Editing a nanobody against Peptidase E

The target is Peptidase E from Eubacteriales: MAEMVKSAEELDGTNVENYSAIFIGGGNTYKLLNDLKASGSFEKIKAYIEQDGIVFGGSAGAIIFGYDIESCAAMDKNKVGLKDTKGFDALSGYSVFAHYTNGSSRLTEQENRERTEKYTEELLRYSQEHGPVIAMPEEDTLFLNGDHLEMIGSRPYYCFEEGKRREMIP

The starting nanobody, numbered sequentially along its chain: QVQLVESGGGMVQPGGSLRLSCAASGFTLSDYLSSWVRRAPGKGPEWVSTIDPDGSYTNYADSVKGRFTISRDNAKNTLYLQMNSLKPEDTALYYCAAINSKENEFHWGQGTQVTVSS

Folding the sequences together gives this model.
Amino acid sequence: MAEMVKSAEELDGTNVENYSAIFIGGGNTYKLLNDLKASGSFEKIKAYIEQDGIVFGGSAGAIIFGYDIESCAAMDKNKVGLKDTKGFDALSGYSVFAHYTNGSSRLTEQENRERTEKYTEELLRYSQEHGPVIAMPEEDTLFLNGDHLEMIGSRPYYCFEEGKRREMIP
Amino acid sequence: QVQLVESGGGMVQPGGSLRLSCAASGFTLSDYLSSWVRRAPGKGPEWVSTIDPDGSYTNYADSVKGRFTISRDNAKNTLYLQMNSLKPEDTALYYCAAINSKENEFHWGQGTQVTVSS
Repeated sequence: MAEMVKSAEELDGTNVENYSAIFIGGGNTYKLLNDLKASGSFEKIKAYIEQDGIVFGGSAGAIIFGYDIESCAAMDKNKVGLKDTKGFDALSGYSVFAHYTNGSSRLTEQENRERTEKYTEELLRYSQEHGPVIAMPEEDTLFLNGDHLEMIGSRPYYCFEEGKRREMIP
Repeated sequence: QVQLVESGGGMVQPGGSLRLSCAASGFTLSDYLSSWVRRAPGKGPEWVSTIDPDGSYTNYADSVKGRFTISRDNAKNTLYLQMNSLKPEDTALYYCAAINSKENEFHWGQGTQVTVSS
């Protein structure tokens, strides 16, 4: 009767409360949110969260739990022209930035450090001008169940608040 | 073929113990964060516990802290949940999950039933 887990991208119009959990995967964050809002799945998932559903999110799937996906503008481009960039707002007003401390194998170590420094500067400014941000590595997973929010993983994540960065251990 | 298979469920009296196992095949569990989730009859899902890939970090729902212990044996590619001091409220279908957010991968088992009653 109930399915164990369904990815948000695979919702087929069935009643989402039948799922024991939902996983929201990666990809371009603007496209993901746009597709969910256009299909009506956004409101179904929002209701599922409000009814104590279990949701795991990584990468773009974690970003859309936040207040506004514009927090990821430094890394994702809005190629679909999405106007309403508000996410589920399930993180007490925090927005999310993923892949914060991850390097690229296509870049040197110096280039990767410079990219992280650039992200850091942009996140400090964002947190001063717009609102707080949780910046997470790709190895961590955001877990949400009712009022219970948890960052799960072995690597540190960071809270950016009012122009200051604070390291957090999960 | 990727698979997670739970086992070790059954009927037990209040105060008893059970040990659940979740055997992974087709992928390497040590690359994954692992969780136990349960669903009681007529109720929504409830997160129980999570363990990181190398076993150095664990966390538990408040309702099970001090009674349940999650562990993993990466050499056997298996996740465990030791459940002690069981209560009727622990009656549920227990599922294991493996998640690798970096690789955008997740896997789920079919569940094993735990029934706690006199």

All structures and binding outcomes here are computed predictions, not measurements.

The first variant makes N104->Q in the nanobody's CDR3. The starting design cannot be placed reliably on the target, so N104 has no contacts to describe. The variant comes out ahead in the prediction and becomes the best design so far. Q104 lies against target G26 and hydrogen-bonds to its backbone, so the amide may help anchor the loop.

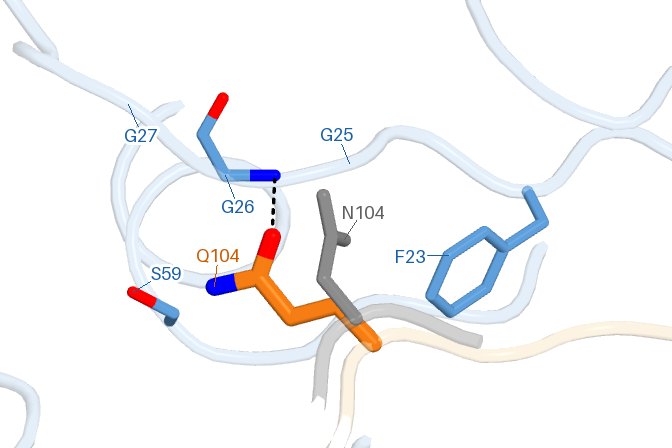
N104->Q near target G25 and G26, with the old side chain gray, the new one orange and target residues blue. In every panel, a dashed line is a polar contact in that particular model; only those that persist from model to model count as bonds in the text.

S101->R replaces a CDR3 serine that rests against target T141 and hydrogen-bonds to it. This is a poorer predicted binder, and serine stays. No reliable binding mode emerges, probably because arginine is too bulky for a place where a small hydroxyl fits.

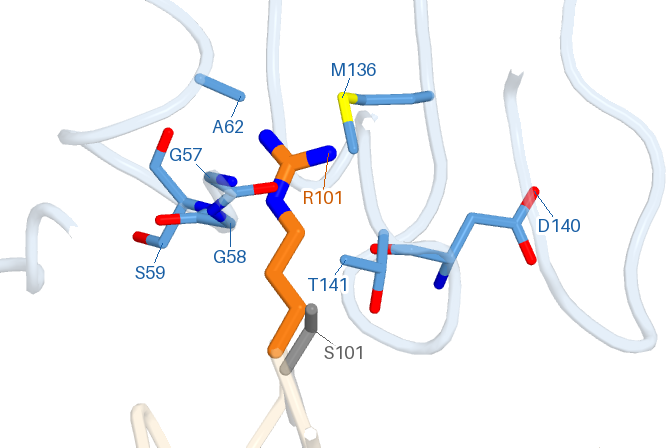
S101->R overlaid on the earlier pose, near target D140 and T141.

The next variant pairs D52->N in CDR2 with E103->R in CDR3. D52 only grazes target I152, and E103 has no consistent contact. The pair comes out far ahead in the prediction, and both edits are carried forward. N52 meets target G153 and hydrogen-bonds to its backbone, framework W108 picks up target S20, and R103 finds no steady partner. The new hydrogen-bond donor may help, as may shedding negative charge against an acidic target, but the two edits cannot be judged separately.

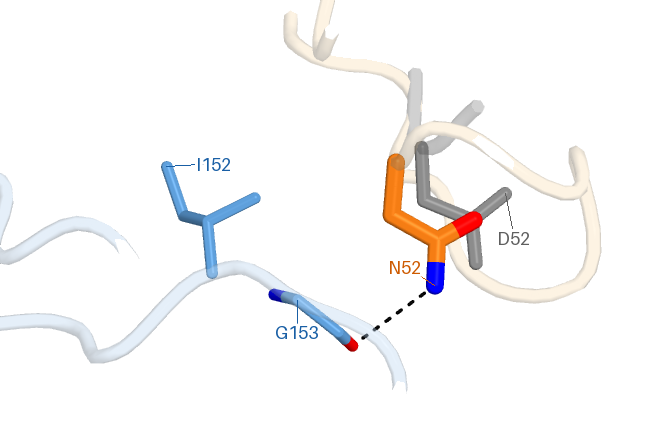
D52->N beside target I152 and G153.

Q104->N then reverses the first edit. At this stage Q104 lies against target G25 and hydrogen-bonds to the G26 backbone. The result is a better predicted binder and the new best design so far. N104 keeps both interactions, while nanobody F106 gains target A2 and E3. Since glutamine was preferred earlier, the favored length seems to depend on the surrounding sequence.

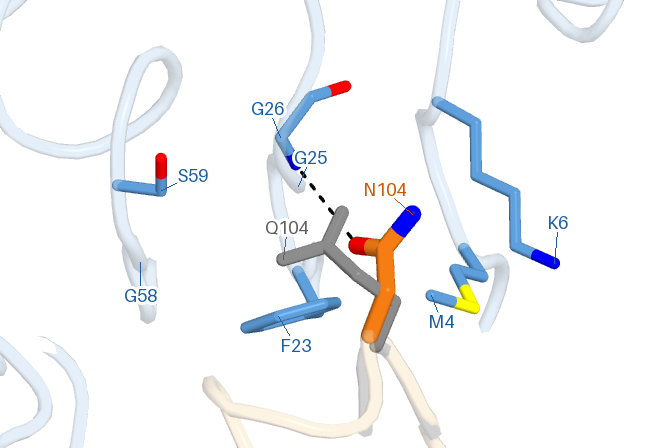
Q104->N beside target G25 and G26.

N52->D in CDR2 comes with E105->L in CDR3. In the best design so far, N52 only brushes target I152, G153 and S154, and E105 brushes target M4 and F23. The variant falls far behind in the prediction and is dropped. D52 stays lightly in touch with I152 and G153, and L105 with F23. These faint contacts explain little, and either edit could be responsible.

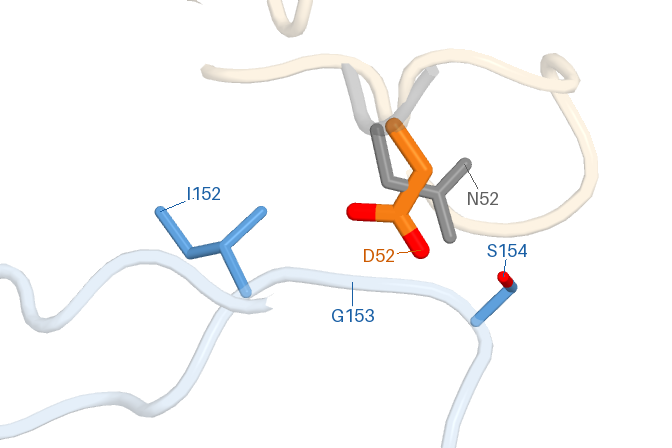
N52->D near target I152, G153 and S154.

K102->R changes a CDR3 lysine that lies against target E138 and E139, forms salt bridges to both, and shares a main-chain hydrogen bond with E138. Predicted binding is essentially unchanged, so lysine stays. Arginine preserves all these interactions, though nanobody F106 and W108 shift along the target's N-terminal segment. Positive charge probably matters more here than the shape carrying it.

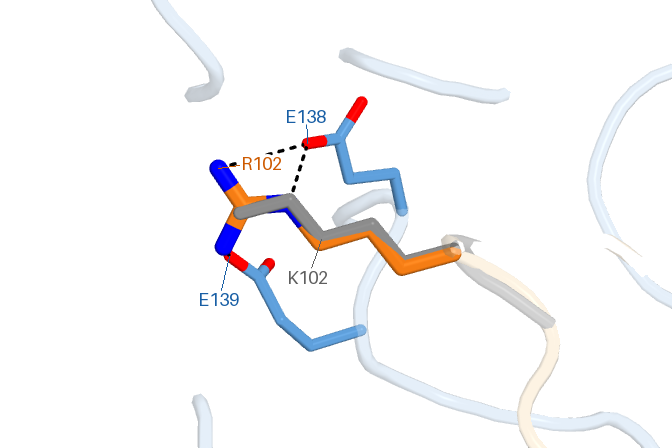
K102->R beside target E138 and E139.

I99->L and F106->R alter CDR3 together. I99 sits on target F23 and F56, while F106 covers target A2, E3, M4 and F23. This is a much poorer predicted binder, and neither edit is kept. The nanobody can no longer be placed with confidence. Putting a charge on a largely hydrophobic patch is a plausible cause, although leucine's different branching may contribute.

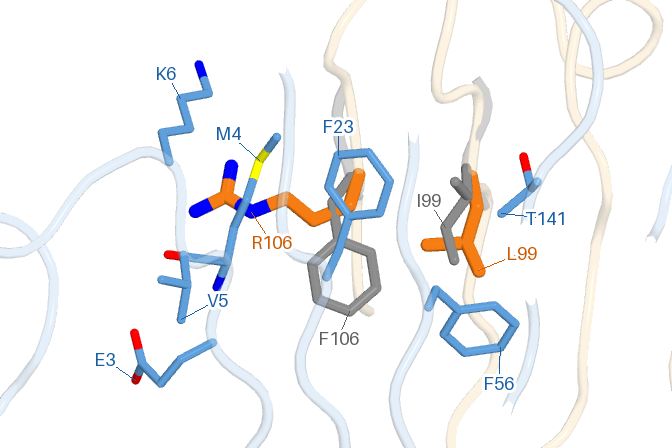
I99->L and F106->R overlaid on the earlier pose, near target M4, F23 and F56.

T50->A trims a CDR2 threonine that rests on target I152. The prediction puts it far behind, and threonine is retained. The variant has no dependable binding mode, which suggests that alanine is too small to supply the packing needed at I152.

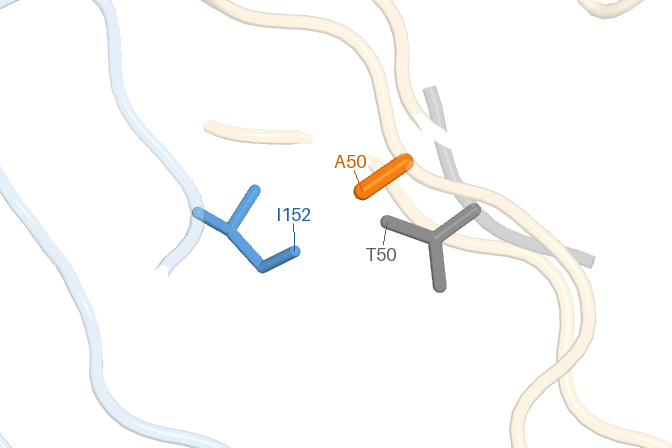
T50->A beside target I152.

N52->Q and Y57->L both fall in CDR2, where N52 skims target I152, G153 and S154, and Y57 skims target E150. Together they make a much poorer predicted binder and are discarded. Q52 contacts G153 and hydrogen-bonds to its backbone, and L57 grazes target P170, but nanobody K102 loses its main-chain bond to target E138. A local gain may thus come at the cost of fit elsewhere.

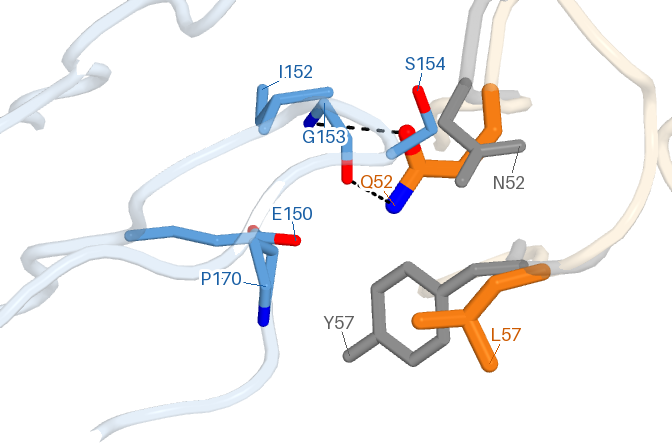
N52->Q and Y57->L near target E150, G153 and P170.

Back in CDR3, E105->M accompanies F106->K. E105 lightly touches target M4 and F23, and F106 lies against both of these as well as A2 and E3. The variant lands far behind in the prediction and is set aside. Its placement is uncertain. Trading an aromatic ring for a charge could again be the trouble, but so could losing the glutamate.

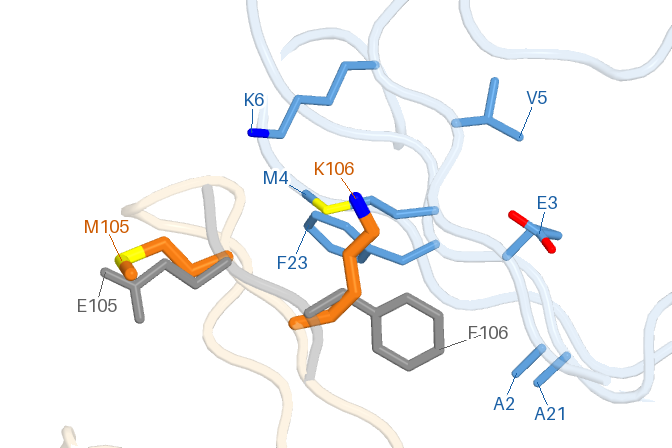
E105->M and F106->K overlaid on the earlier pose, near target A2, M4 and F23.

N52->S in CDR2 is combined with N104->F in CDR3. N52 makes only glancing contacts around target G153, whereas N104 rests on target G25 and bonds to the G26 backbone. Predicted binding is much poorer, so both asparagines stay. S52 just reaches target I152, and F104 spreads over target G25, G26 and S59 without the hydrogen bond. That stretch of backbone may prefer a polar partner, though the serine could share the blame.

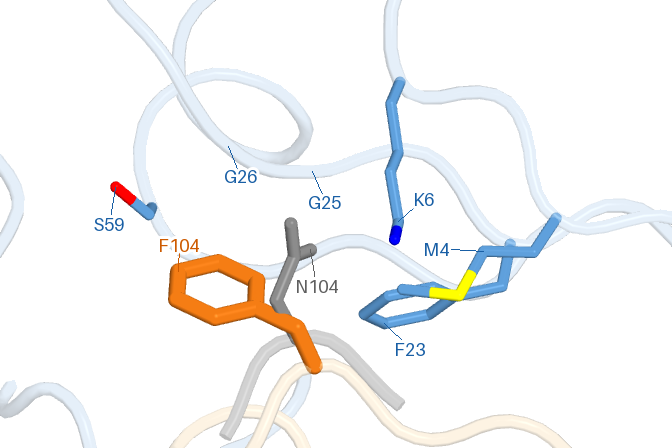
N104->F near target G25, G26 and S59.

L33->N replaces a CDR1 leucine nestled against target T141 and I152. It comes out far behind in the prediction, and leucine remains. N33 still meets I152 and even hydrogen-bonds to its backbone, but loses the packing on T141. Nanobody F106 and W108 gain target F56 and M4 respectively, while framework R39 loses its bonds to the target's N18 and Y19 backbone and framework W47 leaves target I54. The leucine's nonpolar bulk may help seat the whole domain.

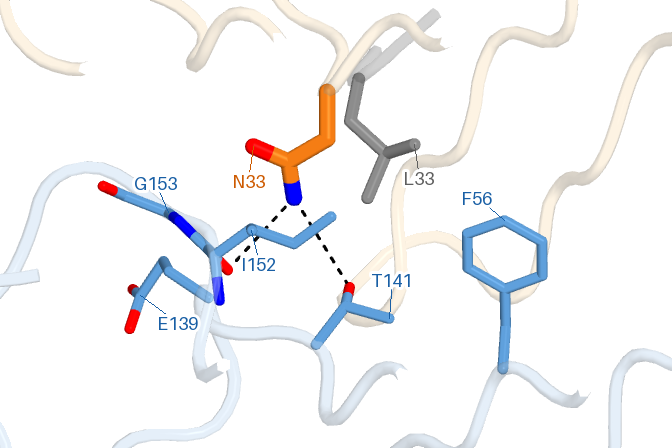
L33->N near target T141 and I152.

Also in CDR1, S35->M lengthens a residue that only just reaches target F56. This is a far poorer predicted binder and is not kept. M35 grazes target I152, while nanobody R39, W47 and F106 lose their contacts with target N18, I54 and A2 respectively. There is probably too little room for methionine unless the nanobody shifts.

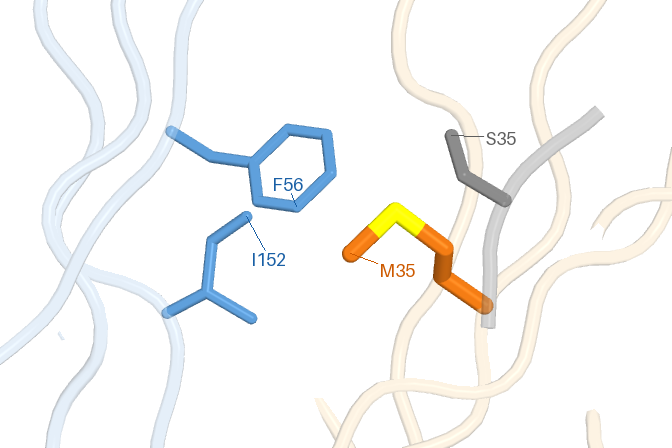
S35->M near target F56 and I152.

E105->F, made alone, changes the CDR3 glutamate that brushes target M4 and F23. In the prediction it trails the best design so far by a wide margin, so glutamate stays. F105 merely grazes F23, and the contacts do not explain the loss.

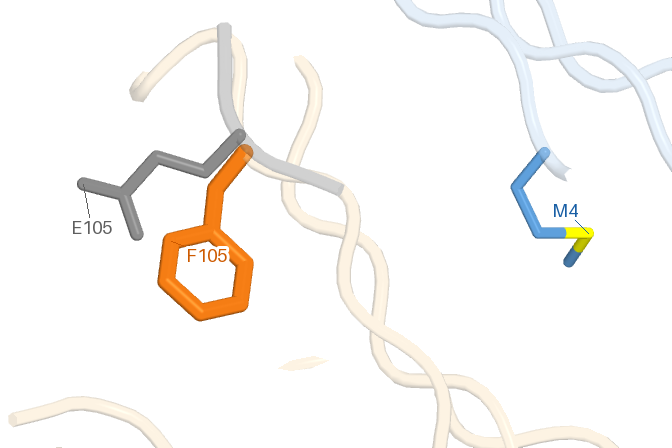
E105->F near target M4.

F106->L replaces the CDR3 ring spanning target A2, E3, M4 and F23. It comes out behind in the prediction, and phenylalanine is kept. Leucine holds M4 and F23 but loses A2 and E3, although nanobody N52 gains a hydrogen bond to the target's G153 backbone. The ring's breadth seems to count along with its hydrophobicity.

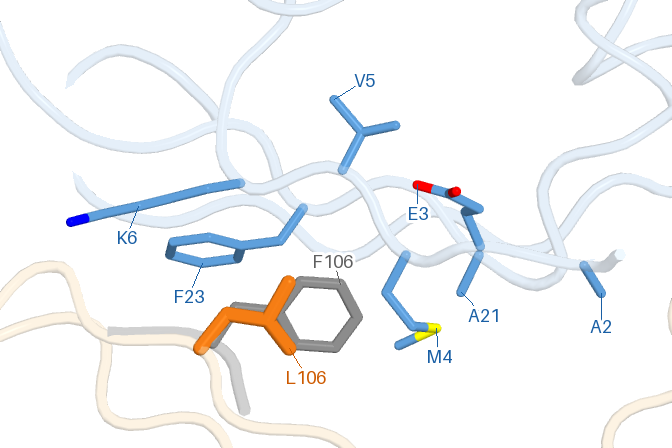
F106->L near target A2, E3, M4 and F23.

N104->D puts a charge on the CDR3 residue that rests on target G25 and bonds to the G26 backbone. The prediction is about level, and asparagine stays. Aspartate keeps both interactions, and nanobody N52 again gains its bond to target G153. A short hydrogen-bonding side chain appears sufficient here.

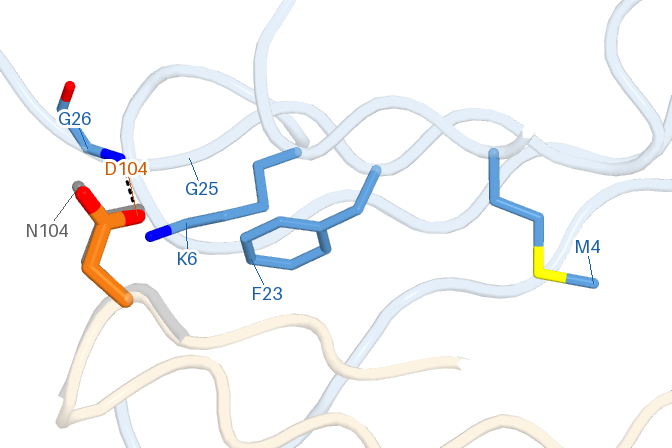
N104->D beside target G25 and G26.

The best design overall differs from the start only by D52->N and E103->R. It is a far better predicted binder, with a confidently modelled interface: QVQLVESGGGMVQPGGSLRLSCAASGFTLSDYLSSWVRRAPGKGPEWVSTINPDGSYTNYADSVKGRFTISRDNAKNTLYLQMNSLKPEDTALYYCAAINSKRNEFHWGQGTQVTVSS

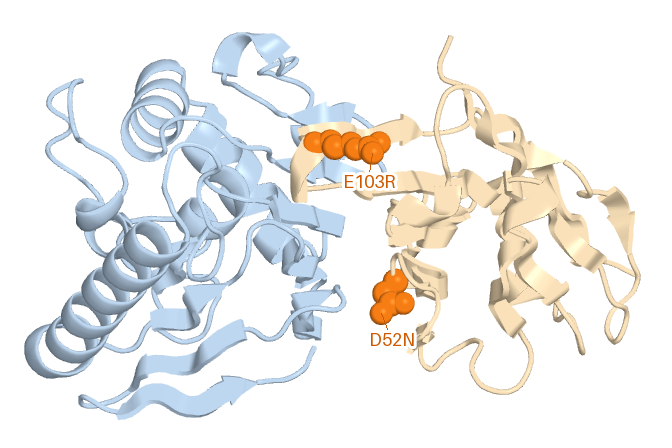
The final complex, with the target pale blue, the nanobody pale orange, and the D52->N and E103->R side chains as orange spheres.

Against this target, the predictions favor a broad nonpolar contact supported by polar anchors. In CDR3, I99 and the aromatic F106 cover the patch around target M4, F23 and F56, while nanobody L33 and T50 supply bulk against target I152. The framework takes part too, though it was never edited: V37, P45 and W47 gather around target I54, R39 hydrogen-bonds to target N18, Y19 and S20, and W108 lies on target A2, S20 and A21.

The favored anchors are a small hydroxyl at nanobody position 101 for target T141, lysine or arginine at 102 for target E138 and E139, and asparagine or aspartate at 104 for the target's G26 backbone. In CDR2, D54 and N59 add hydrogen bonds to target S154 and E150 respectively. The predictions also favor keeping nanobody N52 and R103 as a pair, along with E105, despite their sparse contacts. They disfavor large side chains at 35 and 101, a polar amide at 33, and smaller side chains at 50 and 106. Positive charge at 106 also looks unfavorable, though it was only tried alongside other edits.